Biochemist: The target is an Impact N-terminal domain-containing protein from Campylobacterota.

Its sequence: MQTVKQPCIHPTEVNRSKFIAHLVPIDKYEGFQKRLKREHPKANHVVYALRYLNEFDQIVENSSDDGEPKGCAGVPALNVLRGEELINCAVLIVRYFGGIKLGTGGMARAYALAVKNVIKEAEFQLYEKELTYRFETSYSEVDKVMYLLKQLGISQIDRTFNIDRVLWEIKAPEAQVSTLSRTYS

The starting minibinder: QILPIDPSKFPGPVKAVTIDPAENSVIVHLRNGTTFIIYIREPDVDLEPEYLGDDGENALYIVRITPRRR

In silico complex, binder last:
Amino acid sequence: MQTVKQPCIHPTEVNRSKFIAHLVPIDKYEGFQKRLKREHPKANHVVYALRYLNEFDQIVENSSDDGEPKGCAGVPALNVLRGEELINCAVLIVRYFGGIKLGTGGMARAYALAVKNVIKEAEFQLYEKELTYRFETSYSEVDKVMYLLKQLGISQIDRTFNIDRVLWEIKAPEAQVSTLSRTYS
Amino acid sequence: QILPIDPSKFPGPVKAVTIDPAENSVIVHLRNGTTFIIYIREPDVDLEPEYLGDDGENALYIVRITPRRR
Repeated sequence: MQTVKQPCIHPTEVNRSKFIAHLVPIDKYEGFQKRLKREHPKANHVVYALRYLNEFDQIVENSSDDGEPKGCAGVPALNVLRGEELINCAVLIVRYFGGIKLGTGGMARAYALAVKNVIKEAEFQLYEKELTYRFETSYSEVDKVMYLLKQLGISQIDRTFNIDRVLWEIKAPEAQVSTLSRTYS
Repeated sequence: QILPIDPSKFPGPVKAVTIDPAENSVIVHLRNGTTFIIYIREPDVDLEPEYLGDDGENALYIVRITPRRR
């Protein structure tokens, strides 16, 4: 799964209608929705789709057609987010009608295209759930542990030096924690 | 294994909670007609909604998640 690093905006034109897609991190969704409705009072619709992980590590989805025909805007946008395995993000699409009707199939394809286009412009980061793992070693093991942590790509490392032990706290994905825990428990 | 349905996590009042067993998902219905779909990532589970009452604005639910028997 991937998440978007920062808001990305891209216009798409289909049959003279303009679709302005805003792909944003989920924590910015409400702010963008309010701002877009305020700043685009002449817009026909502000369609959205979102996918995020809740605190129980379950995928939550929601979408809205915002007055477009049912299933012709929000769901097509959501399907693109799902197919790209995007998480903790939302897409908001502002549409200005260009005078040429698209039909329901054409509308669905236009919204999907607008989302695909903004995805091509956005910067992404791999999403992995991180675990905290704690263990102890002797002072003589510090170099070996640091080497293993570097090989695993673990950069979130805290060390506390007590009288005769080193206390380690690391944050890493489950696979790296599992590998580490087989050696140091 | 309990998934609480916290009304404060949604943009409006919760009307009902239902299950789609074919999609392994929980459907949260808001009073304004909007739905949020929660896909349960654990495979091979049974999902049971439990109505806990009403706080005057929201229907209050949990979802019990139990391993499916062999």

All structures and binding outcomes here are computed, not measured.

What would you expect from replacing binder residues T to L at position 35, I to Y at 37 and Y to N at 39?

Structural biologist: Much weaker predicted binding. Originally, these residues form backbone hydrogen bonds with target N62, E61 and I59, and binder Y39 packs against the latter two. The candidate has no reliable pose, so disrupted strand pairing is only an inference.

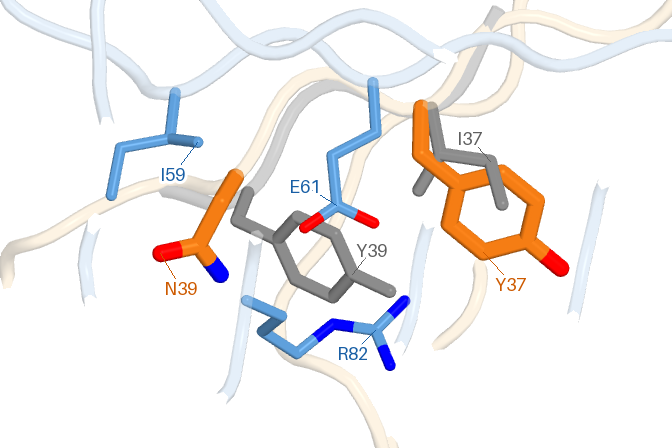
I to Y at position 37 and Y to N at 39, overlaid on the starting pose near target I59, E61 and R82, with old side chains gray, new ones orange and target residues blue. Throughout, dashed lines are the polar contacts of just the one model drawn; the text follows the consensus of the predictions, so the two can differ.

Biochemist: Should I prioritize T to F at position 34, I to H at 40 and R to I at 41?

Structural biologist: No, predicted binding falls sharply. In the parent sequence, I40 and R41 lie against target Q58, and R41 forms a salt bridge with target D57. Isoleucine cannot supply that charge, though this candidate's placement is uncertain.

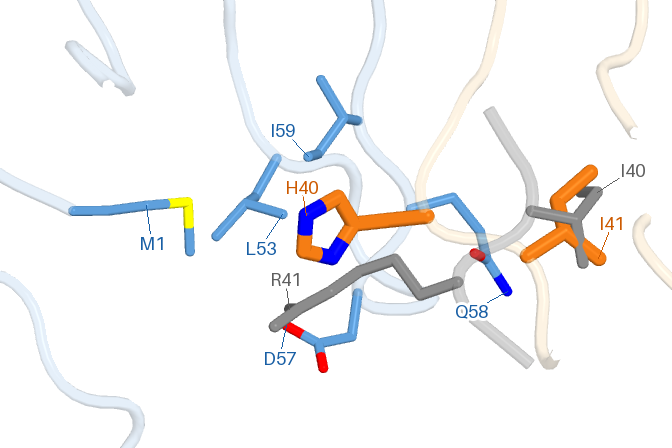
R to I at position 41 and I to H at 40, overlaid on the parent pose near target M1, L53, D57, Q58 and I59.

Biochemist: Would F to Y at position 36, I to V at 37 and E to R at 48 raise or lower binding?

Structural biologist: Raise it, by prediction, so this becomes the parent sequence. Binder Y36 still packs against target V60 and N62, V37 keeps the backbone bond to target E61, and position 48 makes no lasting contact either way. Target Q58 gains contact with binder L3 but loses it with binder R41. No single replacement can be credited.

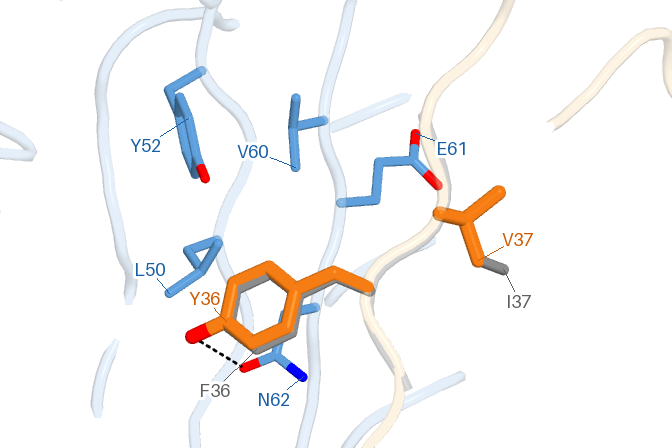
F to Y at position 36 and I to V at 37, beside target L50, Y52, V60, E61 and N62.

Biochemist: What would you expect from V to E at position 37 and I to R at 40?

Structural biologist: Much weaker modelled binding. Binder E37 preserves the backbone bond but puts a negative charge beside target E61, suggesting repulsion. Position 40 only grazes target Q58, before and after.

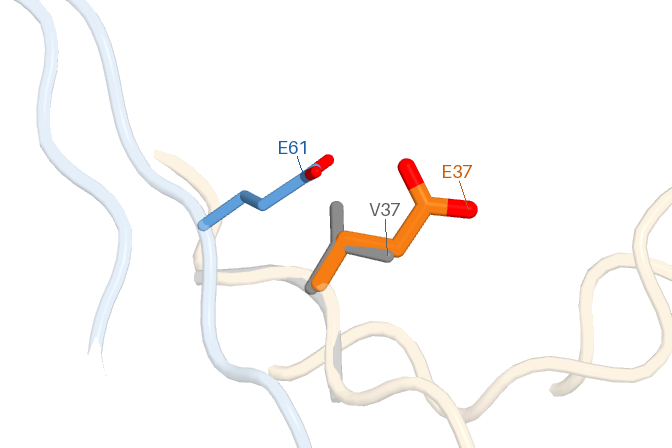
V to E at position 37, beside target E61.

Biochemist: Should I prioritize T to S at position 34 with R to H at 69?

Structural biologist: Yes, predicted binding rises, and both join the parent sequence. Serine hydrogen-bonds to target N62 just as threonine does, and neither residue at 69 steadily contacts the target. The contacts don't explain the gain.

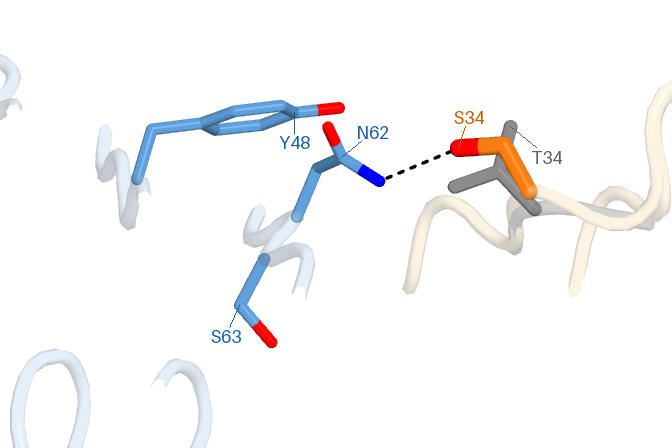
T to S at position 34, beside target Y48, N62 and S63.

Biochemist: Would L to T at position 3 and Y to F at 36 raise or lower binding?

Structural biologist: Neither; predicted binding is about the same, so the parent sequence stays. Threonine loses most of leucine's packing against target F56 and Q58, and binder R41 loses some contact with target D57. Phenylalanine still covers target V60 and N62, suggesting that the ring matters more than the hydroxyl.

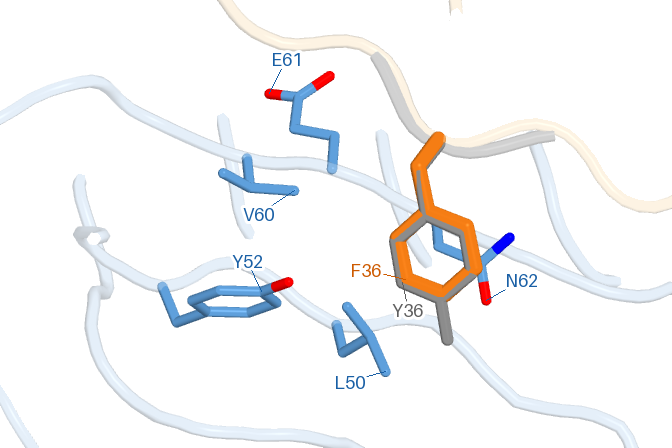
Y to F at position 36, beside target L50, Y52, V60, E61 and N62.

Biochemist: What should L to R at position 3, Y to F at 36 and I to T at 38 do?

Structural biologist: Greatly weaken predicted binding, leaving no dependable pose. Since binder F36 appears tolerated, suspicion falls on the added charge near target F56, or on polar threonine where isoleucine packs against target Q58 and V60.

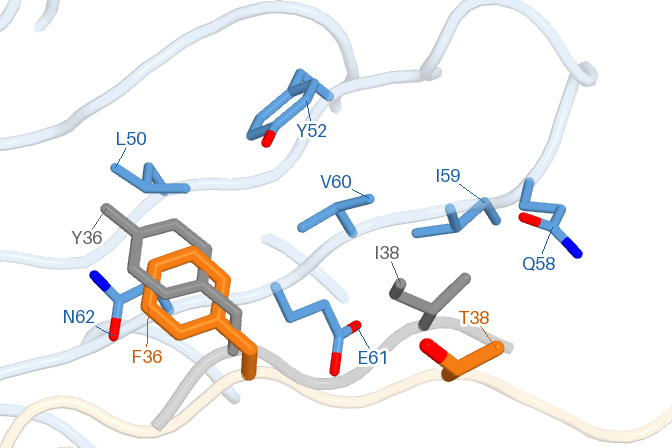
Y to F at position 36 and I to T at 38, near target Q58, V60 and N62.

Biochemist: Is K to R at position 9, Y to N at 36 and Y to K at 39 a candidate to prioritize?

Structural biologist: No, computed binding drops steeply. In the parent sequence, K9 pairs with target E55, while the tyrosines cover the target strand from I59 to N62. Losing both rings plausibly hurts, but the new contacts cannot be established.

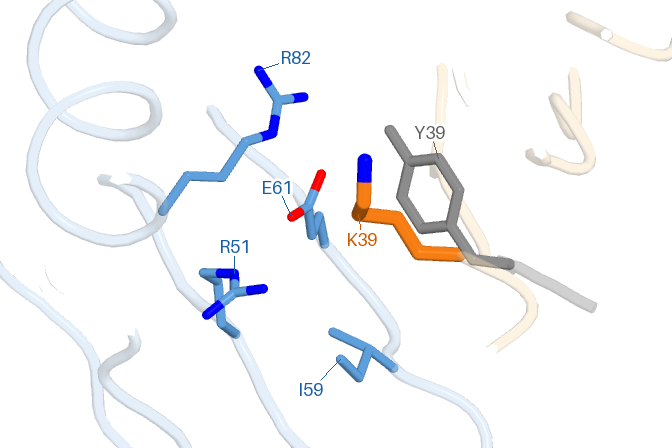
Y to K at position 39, near target R51, I59, E61 and R82.

Biochemist: Would F to M at position 10 and S to P at 34 raise or lower binding?

Structural biologist: Lower it greatly, by prediction, with no trustworthy pose. Binder F10 only brushes target Y52, whereas S34 hydrogen-bonds to target N62. Proline lacks both the hydroxyl and the backbone NH, and may distort the pairing strand.

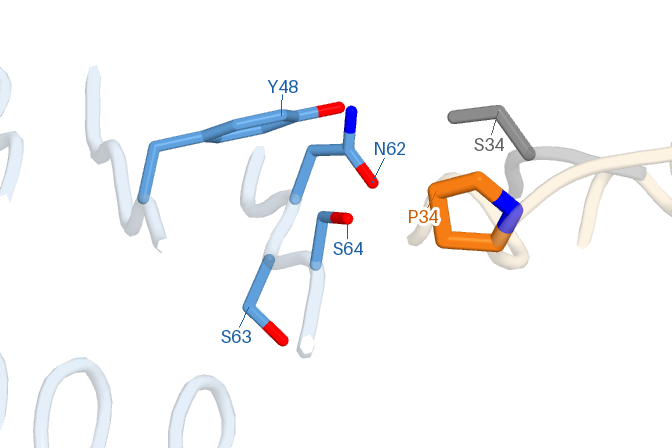
S to P at position 34, near target Y48, N62, S63 and S64.

Biochemist: What do you expect of K to R at position 9, Y to R at 36 and R to K at 41?

Structural biologist: Far weaker predicted binding. Positions 9 and 41, partners of target E55 and D57, stay positive, but position 36 trades its ring for a charge beside hydrophobic target V60. That may contribute, although no clear pose emerges.

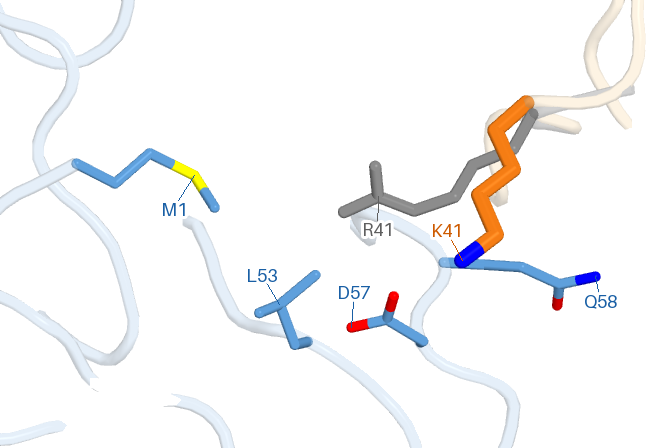
R to K at position 41, overlaid on the parent pose near target M1, L53, D57 and Q58.

Biochemist: Should I prioritize K to Y at position 9, V to R at 37 and I to W at 38?

Structural biologist: No, modelled binding falls heavily, and the placement is unresolved. Tyrosine cannot preserve the salt bridge to target E55, and tryptophan may crowd target Q58 and V60. Arginine's own effect near target E61 can't be separated out.

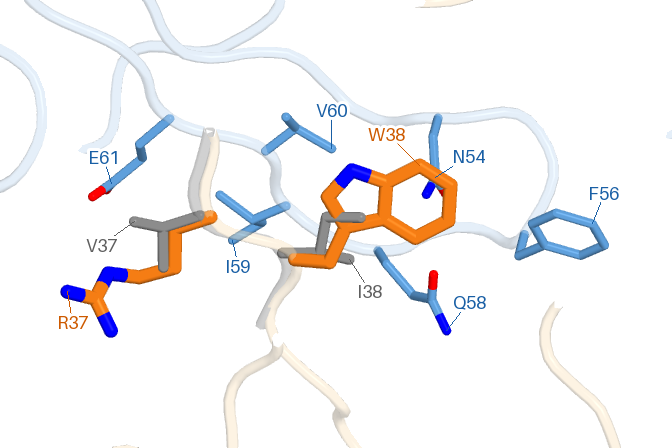
I to W at position 38 and V to R at 37, overlaid on the parent pose near target Q58, V60 and E61.

Biochemist: Which way would L to I at position 3 and Y to A at 36 move binding?

Structural biologist: Far down, in the prediction. Isoleucine retains contact with target F56 and Q58, but alanine keeps only target N62 and loses V60, making it the likelier cause. Binder I40 gains packing against target Q58, while binder K9 loses its salt bridge and S34 and Y39 each lose a hydrogen bond.

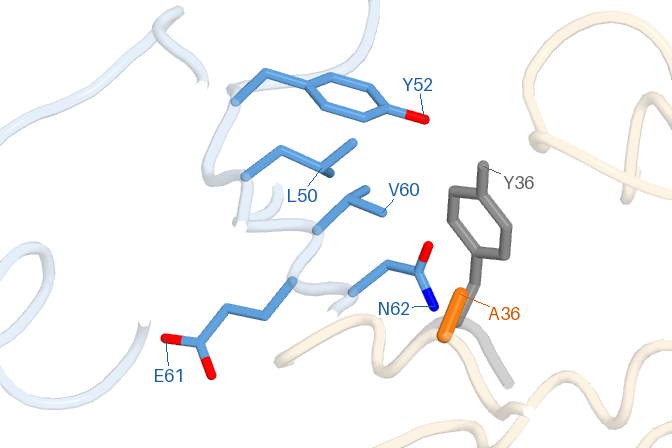
Y to A at position 36, beside target L50, Y52, V60, E61 and N62.

Biochemist: What would T to F at position 35 and R to K at 41 do?

Structural biologist: Weaken predicted binding. Position 35 keeps its backbone bond to target N62, though binder S34 loses its bond there. Lysine still touches target D57, but without arginine's salt bridge or hydrogen bond to the backbone. Arginine's longer reach and branched tip may matter.

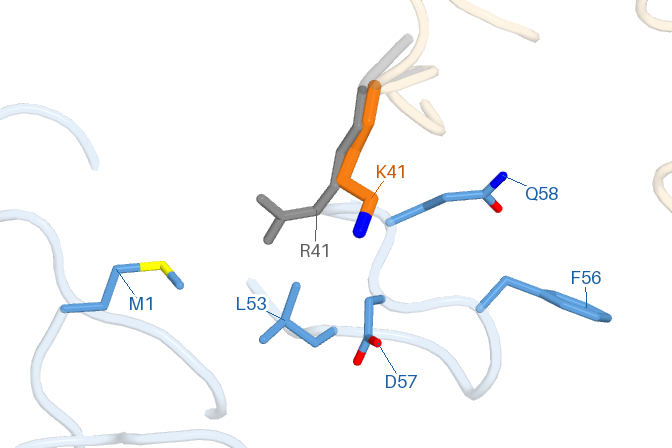
R to K at position 41, beside target M1, L53, F56, D57 and Q58.

Biochemist: Does K to R at position 9 with Y to L at 39 deserve priority?

Structural biologist: No, expected binding falls. Arginine maintains the salt bridge to target E55. Leucine keeps the packing and backbone pairing but loses tyrosine's hydrogen bond to target E61, a plausible cost. Binder R41 also shifts a hydrogen bond from target D57 to Q58, which binder I40 now packs against.

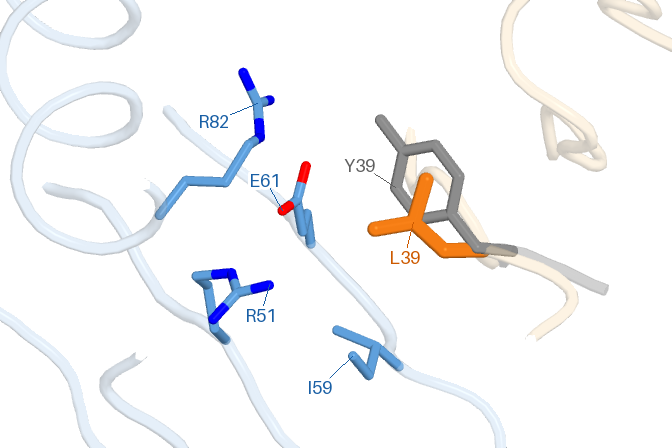
Y to L at position 39, beside target R51, I59, E61 and R82.

Biochemist: Would S to A at position 34, I to V at 38 and R to S at 41 raise or lower binding?

Structural biologist: Lower it, according to the prediction. Valine still meets target Q58 and V60, but alanine loses the hydrogen bond to target N62, and serine gives up arginine's hold on target D57. Those polar losses probably contribute.

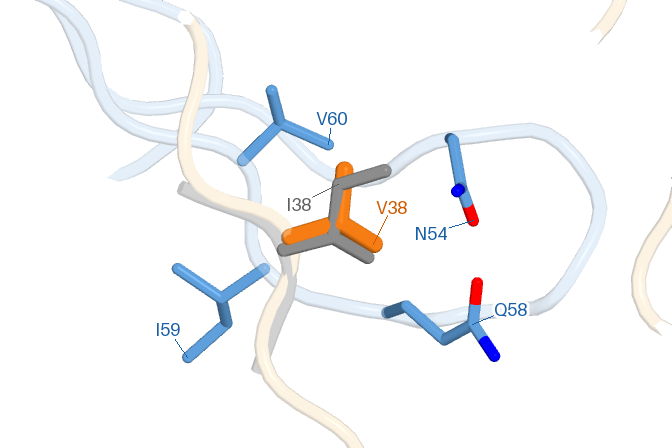
I to V at position 38, beside target N54, Q58, I59 and V60.

Biochemist: What would you expect from L to A at position 3, V to F at 37 and Y to F at 39?

Structural biologist: Weaker computed binding. Backbone pairing survives, but binder F39 lacks the hydroxyl to bond with target E61. Positions 3 and 4 stop packing against target F56, and binder R41 loses its bond to the backbone of target D57. Any of these could matter.

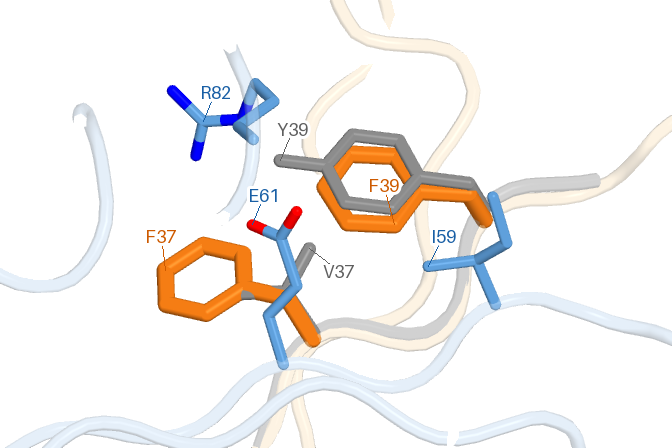
Y to F at position 39 and V to F at 37, beside target I59, E61 and R82.

Biochemist: Which design is best overall?

Structural biologist: The one carrying S34, Y36, V37, R48 and H69, predicted to bind far better than the start.

Its sequence: QILPIDPSKFPGPVKAVTIDPAENSVIVHLRNGSTYVIYIREPDVDLRPEYLGDDGENALYIVRITPRHR

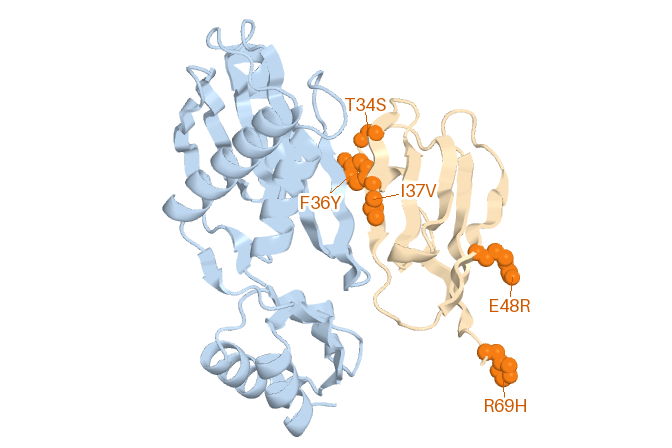
The final complex, with the target pale blue, the binder pale orange and side chains that differ from the start as orange spheres.

Biochemist: What does this target want from a binder?

Structural biologist: The predictions favor a strand whose backbone at positions 35, 37 and 39 bonds with target N62, E61 and I59. Along it, they favor a small hydroxyl-bearing residue at 34 for target N62, an aromatic ring at 36 over target V60, valine at 37, isoleucine at 38 against target Q58 and V60, and tyrosine at 39 for target E61. Around it, binder K9 and R41 pair with target E55 and D57, while binder L3 and P4 cover target F56, with some latitude at 3.

Because the replacements come in groups, individual warnings are inferences. The predictions argue against proline at 34, losing the ring at 36, negative charge at 37, polar or bulky residues at 38, and giving up Y39's hydroxyl or the arginine at 41.